User: The target is a bacterial toxin 24 domain-containing protein, or one domain of it: MKNSEYKALHDLPKKTKSTHLLCAANGQQANYDGFALLEPSNTFKVIQNRKGHRRTNCLSYMLFHHKSEKMIRIDLNGKPHEGVATPHVHIFDDQHQNGQHAIPLTNLVNYNCTDEIVTSLMEFLKYNNFEISDITIEQPLI

The starting binder is a nanobody: EVQLVESGGGLVQAGGSLRLSCVASGIILELEVIAWYRQPPGNERDWVATIYKDRTGYADSVKGRFTVSRDNAKNTLYLQMNSLEPEDTATYYCWDVLRDIWGQGTLVTVSS

Here is the predicted structure of the unmutated complex.
């Protein structure tokens, strides 16, 4: 998408449909549906992804607008992308070649680079302008 | 059961004012994301305004002319419509966003 469109969607205040969010089980993913708080026809989807072949510590986040329009991916661990080590960010706008280029996560001002599954989910929601005051996040039981 | 009932629609001249009401039962409006939508004749439903707690949002076409408010004691949502234009002619609905529950609507006709 255009950088201006990305920024407009990013800046929309958002709310998740549920206030009780369960993190993905180890090796799985979880999806959280959301919407623009004051323009509710603008829908979003957050994915917490813990899938990995032989690794149990894979962690990444994705935000979609509507069904399939990618906005941003944050990879908290994993292999470097074009020489950019994790944690890194892919922004799906025309200033970042629609997500083909990664930037270091430290380039996001005041972003907490933790890989803890509860705190990192809250940080991703907060960065993307989700309402977080009513949200509780629970770890799955093993 | 959750129900939303709109009222206050009618015929009004351009430049006039009208106040719509949405009375809720089975939910507490103060705790919900509630929106006003409108459906012009032969068209799709368009977003008008949203209220959540103390926060409000408006479509650009109504900003400065329409005001959404809530009376918590009466569990009632209001839409104050000022400086009405013929283009505001529509059936107006209130919507509980999370429950996906619509009222039956109230017709507003703005004549020239």
């Amino acid at each position: 998408m255009k950088n201006s469109e990305y920024k407009a969607l990013h800046d929309l205040p958002k709310k998740t449909k549920s206030t009780h969010l369960l993190c993905a089980a180890n090796g799985q993913q979880a999806n959280y549906d959301g919407f623009a708080l004051l323009e509710p026809s603008n829908t979003f989807k957050v994915i917490q992804n813990r899938k990995g072949h032989r690794r149990t510590n894979c962690l990444s986040y994705m935000l979609f607008h509507h069904k399939s329009e990618k906005m941003i991916r944050i990879d908290l661990n994993g292999k470097p992308h074009e020489g950019v080590a994790t944690p890194h960010v892919h922004i799906f706008d025309d200033q970042h070649q629609n997500g083909q280029h990664a930037i270091p996560l430290t380039n996001l001002v005041n972003y907490n680079c933790t890989d803890e599954i509860v705190t990192s989910l809250m940080e991703f929601l907060k960065y993307n302008n989700f309402e977080i005051s009513d949200i509780t996040i629970e770890q799955p039981l093993i | 059961e959750v129900q939303l009932v709109e009222s206050g629609g009618g015929l009004v001249q351009a430049g006039g004012s009208l106040r719509l009401s949405c009375v809720a039962s089975g939910i507490i409006l103060e705790l919900e994301v509630i929106a006003w939508y409108r459906q012009p004749p032969g068209n799709e439903r368009d977003w008008v305004a949203t209220i959540y707690k103390d926060r409000t949002g408006y479509a650009d076409s109504v900003k400065g002319r329409f005001t959404v408010s809530r009376d918590n004691a009466k569990n009632t949502l209001y839409l104050q419509m000022n400086s009405l234009e013929p283009e505001d002619t529509a059936t107006y609905y209130c919507w509980d966003v999370l429950r996906d529950i619509w009222g039956q609507g109230t017709l507003v006709t703005v004549s020239s």

Where do they meet?

Advisor: On a patch of strands and loops. With each chain numbered sequentially, binder Val33 in CDR1 and Val97 and Leu98 in CDR3 gather around target Phe35. CDR2 and framework Trp47 cover the target loop from Leu37 to Pro40. All structures and outcomes here are computed, with no experimental backing.

User: The first candidate is Leu31Phe + Arg55Met + Gly57Ala + Val97Leu. Binder Arg55 forms a salt bridge with target Glu131, Gly57 grazes target Leu38, Val97 rests against target Phe35 and Pro40, and Leu31 has no steady partner. Do these edits compromise binding?

Advisor: Yes, predicted binding is worse, and no reliable pose emerges. No single edit can be blamed.

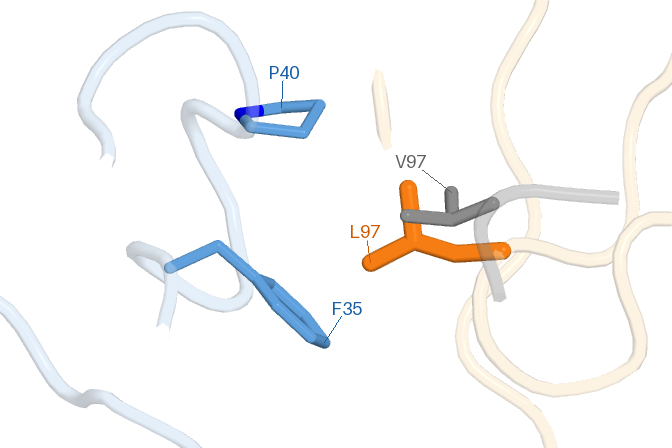
Val97Leu beside target Phe35 and Pro40, with the old side chain gray, the new one orange and target residues blue. Only one of the repeated predictions is pictured each time, with dashes for its possible hydrogen bonds; the text counts only contacts that most of the models share.

User: Is Leu31Phe + Glu32Gln + Val33Ile + Tyr52Leu neutral? Binder Val33 touches target Lys15 and Phe35, Tyr52 touches target Leu37, and the others make no lasting contact.

Advisor: Yes, about neutral in the prediction. Ile33 meets target Phe35 and Leu37, while Leu52 only brushes target Leu37 and Leu38. Keeping both positions hydrophobic may explain the tolerance.

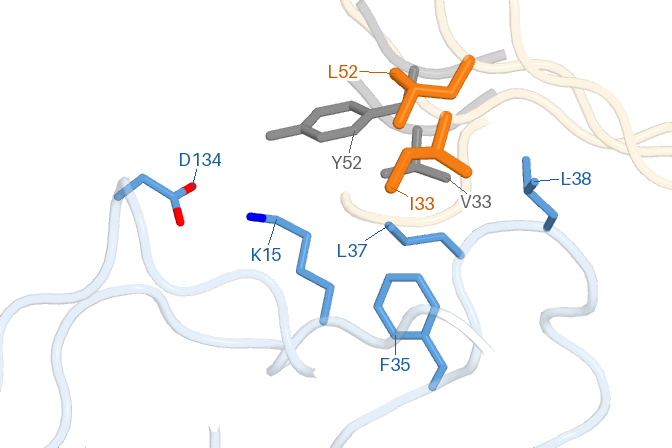
Val33Ile and Tyr52Leu with target Lys15, Phe35, Leu37 and Leu38.

User: Binder Leu98 lies against target Lys15, Lys17 and Phe35. What does Leu98Phe do to affinity?

Advisor: It reduces predicted affinity and leaves the pose uncertain. A rigid ring may fit poorly here.

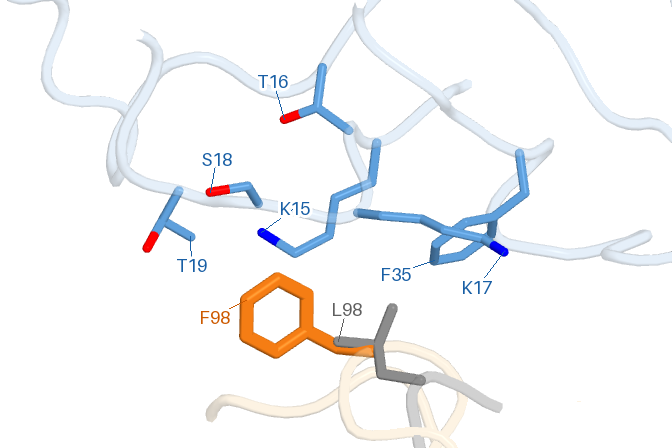
Leu98Phe among target Lys15, Lys17 and Phe35.

User: Binder Thr50 contacts target Leu38, which Thr56 skims, while Tyr52 and Arg55 engage target Leu37 and Glu131. Assess whether Thr50Tyr + Tyr52Phe + Arg55Leu + Thr56Val gains or loses affinity.

Advisor: It is predicted to lose affinity. Without a dependable pose, contacts cannot say why.

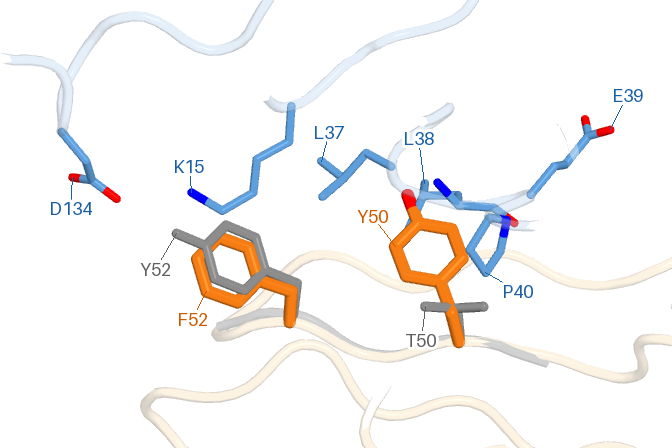
Thr50Tyr and Tyr52Phe, overlaid on the earlier pose, near target Leu37 and Leu38.

User: Does Val33Thr + Arg55Gly + Gly57Pro + Val97Ile make a weaker binder? The valines share target Phe35, Arg55 pairs with target Glu131, and Gly57 grazes target Leu38.

Advisor: Yes, far weaker as modelled, with no trustworthy placement. Added polarity, a missing charge or proline's backbone constraint could each contribute.

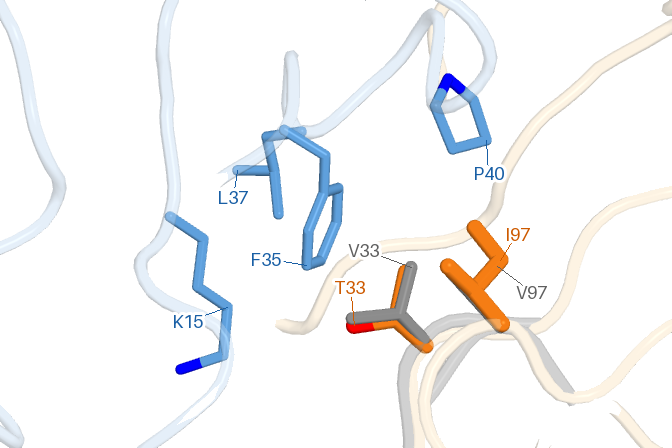
Val33Thr and Val97Ile, overlaid on the earlier pose, near target Phe35 and Pro40.

User: Does Tyr52Gln, replacing the ring against target Leu37, compromise binding relative to the running best?

Advisor: Yes, computed binding suffers and the pose is unresolved. A polar amide probably covers leucine poorly.

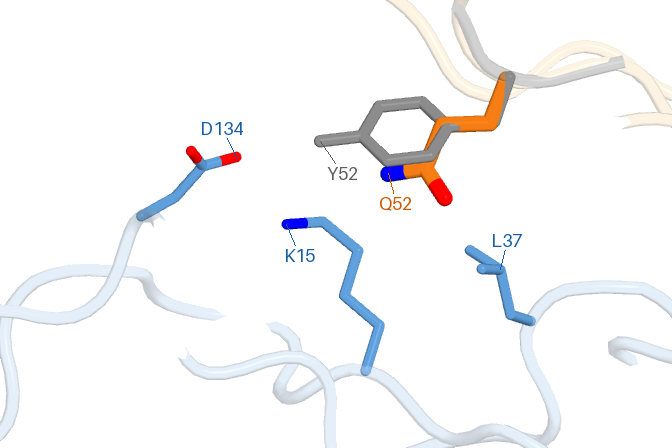
Tyr52Gln, overlaid on the earlier pose, near target Lys15, Leu37 and Asp134.

User: Is Tyr52Ser, at that same contact, neutral?

Advisor: No, it is predicted to be detrimental, again without a settled pose. Serine is small and polar, suggesting that this position needs nonpolar bulk.

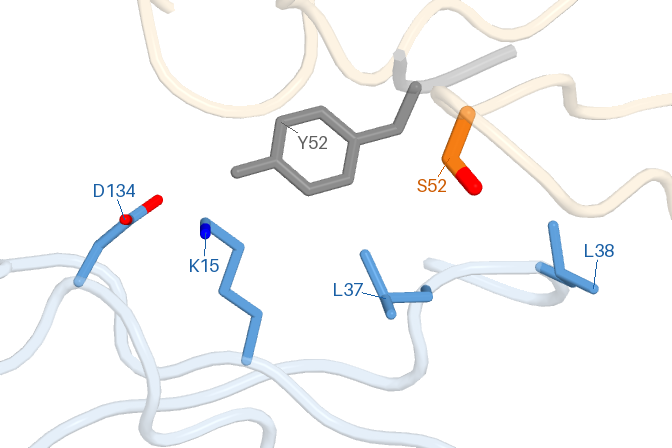
Tyr52Ser near target Lys15, Leu37 and Leu38.

User: What does Thr50Lys + Tyr52Arg + Arg55Val + Gly57Val do to affinity? The old residues meet target Leu37, Leu38 and Glu131.

Advisor: Predicted affinity falls sharply, and the binder cannot be placed reliably. Burying new charges against the target's leucines may be costly.

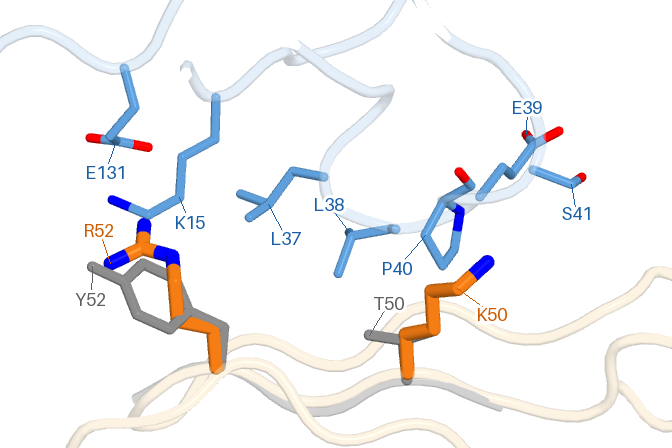
Tyr52Arg and Thr50Lys, overlaid on the earlier pose, near target Leu37, Leu38 and Glu131.

User: Is Leu98Met likely to gain or lose affinity? The leucine touches target Lys15, Lys17 and Phe35.

Advisor: A large gain is predicted, making this the running best. Met98 keeps those contacts and adds target Ser18, while binder Val97 gains a backbone hydrogen bond to target Lys17. The flexible, unbranched side chain probably lets CDR3 settle closer.

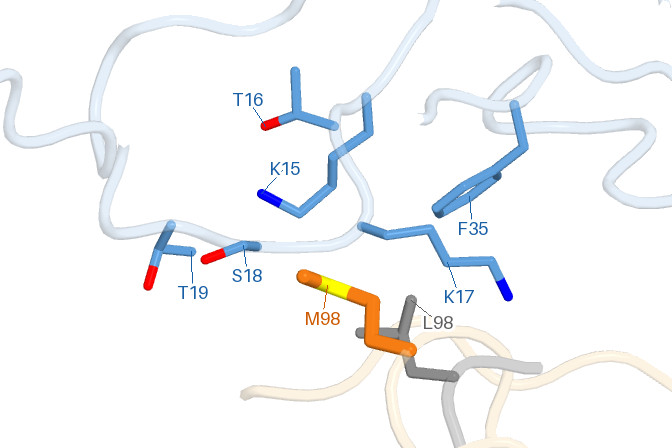
Leu98Met among target Lys15, Lys17, Ser18 and Phe35.

User: With Met98 carried forward, does Val33Glu + Thr50Ile + Tyr52Glu + Gly57Met weaken binding? Binder Val33 now touches target Lys15, Phe35 and Leu37, and the others meet target Leu37 or Leu38.

Advisor: Yes, modelled binding is far weaker, with no credible pose. Carboxylates plausibly suit this hydrophobic patch badly, though neither is tested alone.

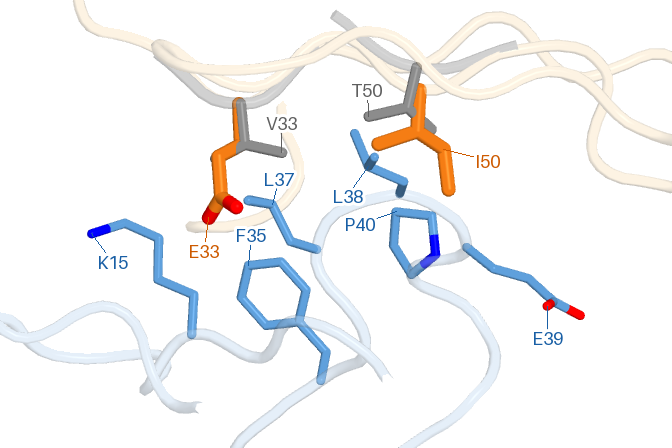
Val33Glu and Thr50Ile, overlaid on the earlier pose, near target Phe35, Leu37 and Leu38.

User: Does Thr50Gln + Lys53Tyr + Thr56Met + Val97Lys compromise binding? The threonines border target Leu38, Lys53 has no steady partner, and Val97 engages target Lys17, Phe35 and Pro40.

Advisor: Yes, severely in the prediction, and the pose is uncertain. One possible cause is lysine's charge entering a nonpolar contact.

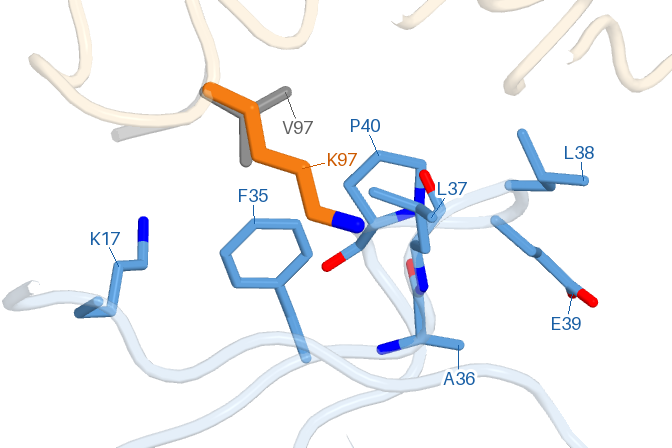
Val97Lys, overlaid on the earlier pose, near target Lys17, Phe35 and Pro40.

User: Binder Ile34 makes no lasting target contact. Is Ile34Ala neutral?

Advisor: Yes, computed binding is about the same, so the running best stands. Ala34 also lacks a partner. Binder Thr50 gains a hydrogen bond to the backbone of target Leu38, without evident benefit.

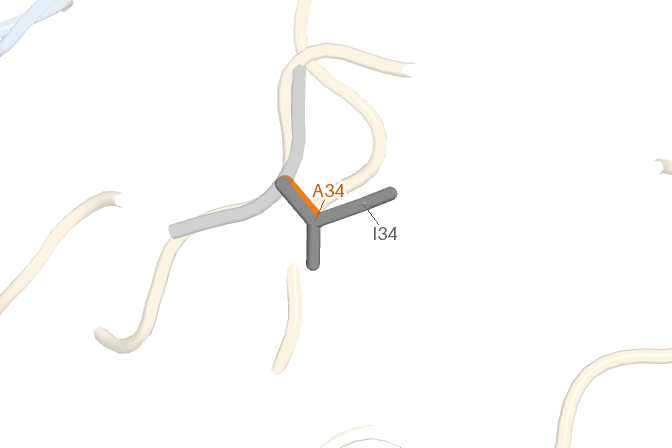
Ile34Ala, with no target residue close enough to draw.

User: What does Leu31Phe + Ile34Ala + Arg55Ile + Val97Leu do to affinity? Of these, only Arg55 and Val97 engage the target, at its Glu131, Lys17, Phe35 and Pro40.

Advisor: It greatly reduces predicted affinity, leaving no reliable pose. Leu97 might crowd its site, but its effect is not isolated.

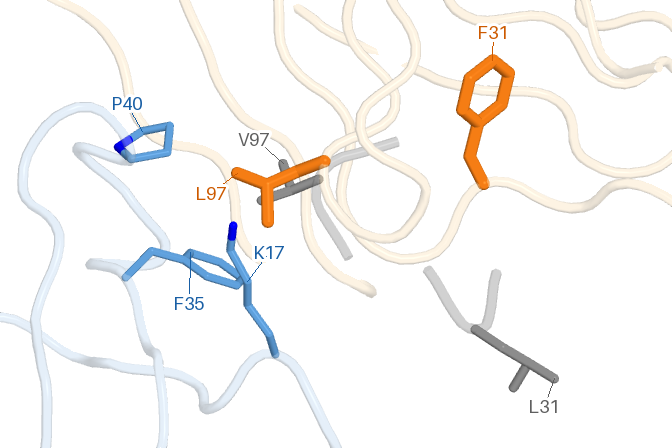
Val97Leu and Leu31Phe with target Lys17, Phe35 and Pro40.

User: Assess Leu31Phe + Ile34Val + Met98Leu + Arg99Lys for gain or loss. Only Met98 has steady contacts, with target Lys15, Lys17, Ser18 and Phe35.

Advisor: A loss of affinity is expected. The target Ser18 contact and binder Val97's hydrogen bond disappear. The other edited residues remain unengaged, so the return to leucine is the likeliest cause.

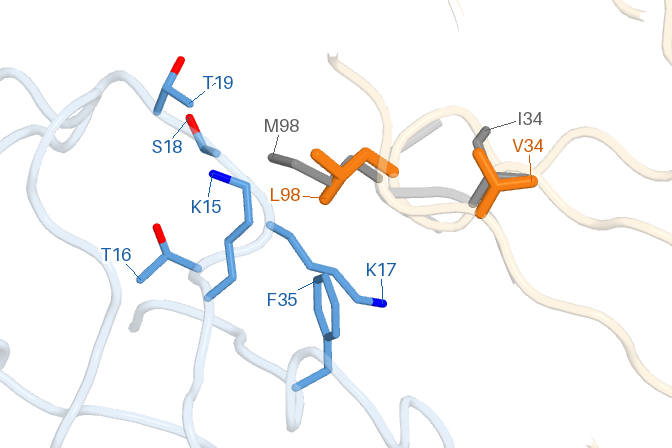
Met98Leu and Ile34Val with target Lys15, Lys17, Ser18 and Phe35.

User: Does Arg55His + Gly57Phe + Val97Ala + Met98Glu make a weaker binder? The first two positions meet target Glu131 and Leu38, and the others share target Lys17 and Phe35.

Advisor: Yes, far weaker by prediction, with no convincing placement. Stripping hydrophobic surface from CDR3 may contribute.

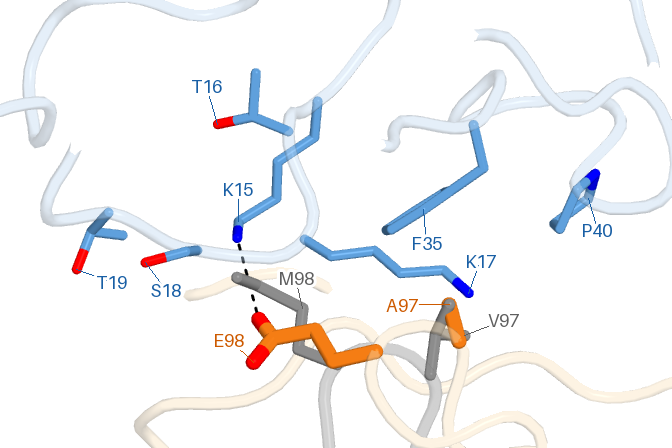
Met98Glu and Val97Ala near target Lys15, Lys17, Phe35 and Pro40.

User: Does Met98Glu alone compromise binding? The methionine lies against target Lys15, Lys17, Ser18 and Phe35.

Advisor: Yes, modelled binding is worse. Glu98 keeps target Phe35 and forms a salt bridge with target Lys15, which binder Tyr52 now touches too. However, it loses target Lys17 and Ser18, and binder Val97's hydrogen bond goes. The charge pair apparently cannot repay those losses.

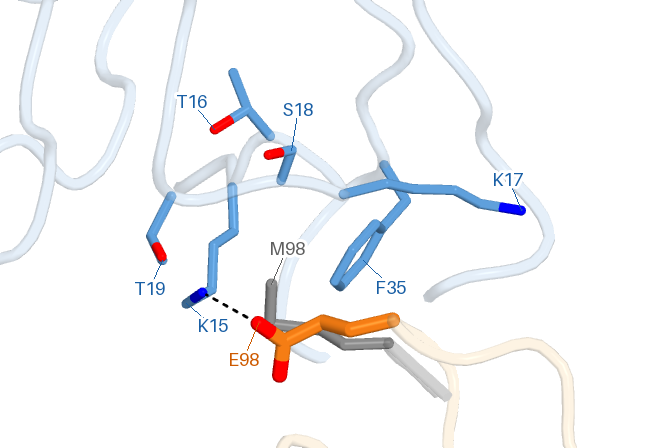
Met98Glu among target Lys15, Lys17, Ser18 and Phe35.

User: Is Val33Thr neutral? The valine contacts target Lys15, Phe35 and Leu37.

Advisor: No, it is predicted to be strongly detrimental. Thr33 retains only target Phe35. Threonine resembles valine in shape, so placing a hydroxyl in nonpolar surroundings is the probable cost.

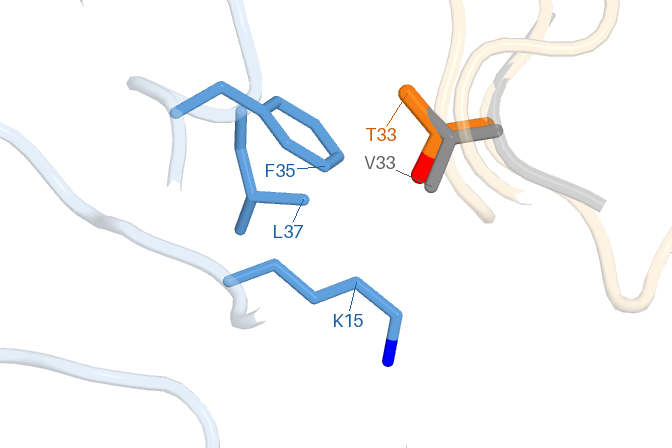
Val33Thr beside target Lys15, Phe35 and Leu37.

User: What does Glu32Ser + Ile34Ala + Tyr52Trp + Arg55Ile do to affinity? The first two lack steady partners, Tyr52 touches target Leu37, and Arg55 pairs with target Glu131.

Advisor: It raises predicted affinity and becomes the running best. Trp52 spans target Lys15, Leu37 and Glu131, Ile55 meets target Leu38, and Ser32 and Ala34 stay unengaged. Broader packing may outweigh the lost salt bridge, though no edit earns the credit alone.

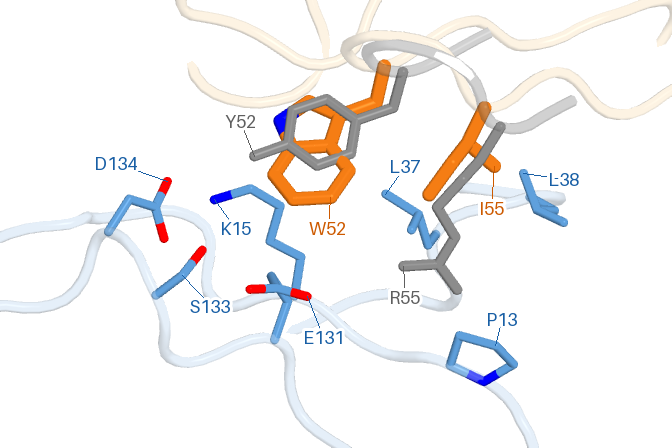
Tyr52Trp and Arg55Ile with target Lys15, Leu37, Leu38 and Glu131.

User: Which design is best overall?

Advisor: The one carrying Glu32Ser + Ile34Ala + Tyr52Trp + Arg55Ile + Leu98Met: EVQLVESGGGLVQAGGSLRLSCVASGIILELSVAAWYRQPPGNERDWVATIWKDITGYADSVKGRFTVSRDNAKNTLYLQMNSLEPEDTATYYCWDVMRDIWGQGTLVTVSS

Its predicted binding is far better than the start's, with moderate confidence in the interface.

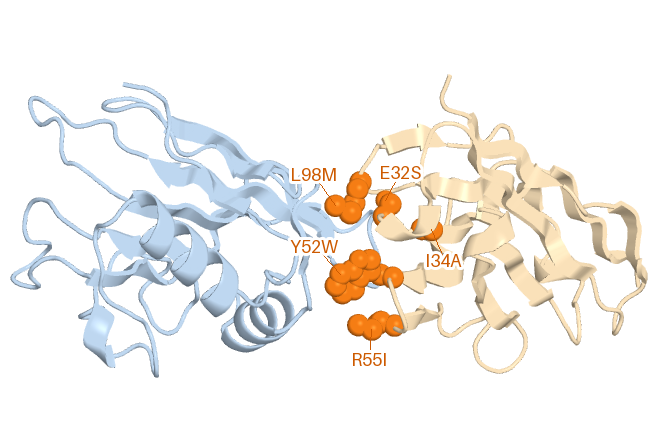
The final complex, with the target pale blue, the binder pale orange and side chains that differ from the start as orange spheres.

User: What does this target want from a binder?

Advisor: The predictions favor well-fitted hydrophobic cover over target Phe35, Leu37, Leu38 and Pro40. The clearest evidence supports flexible methionine at binder position 98 and nonpolar valine at 33. Val97 supplies packing and a backbone hydrogen bond to target Lys17. Every candidate replacing it fares worse, though always alongside other edits.

In CDR2, the predictions favor nonpolar bulk at 52, with Trp52 and Ile55 doing best in combination, so the salt bridge to target Glu131 appears dispensable. Binder Tyr37, Trp47, Thr50 and Trp95 complete the interface along target Leu38 to Ser41, with Tyr37 hydrogen bonding to that serine.

They disfavor threonine at 33, glutamine or serine at 52, and phenylalanine or glutamate at 98, even when the glutamate finds a lysine to pair with.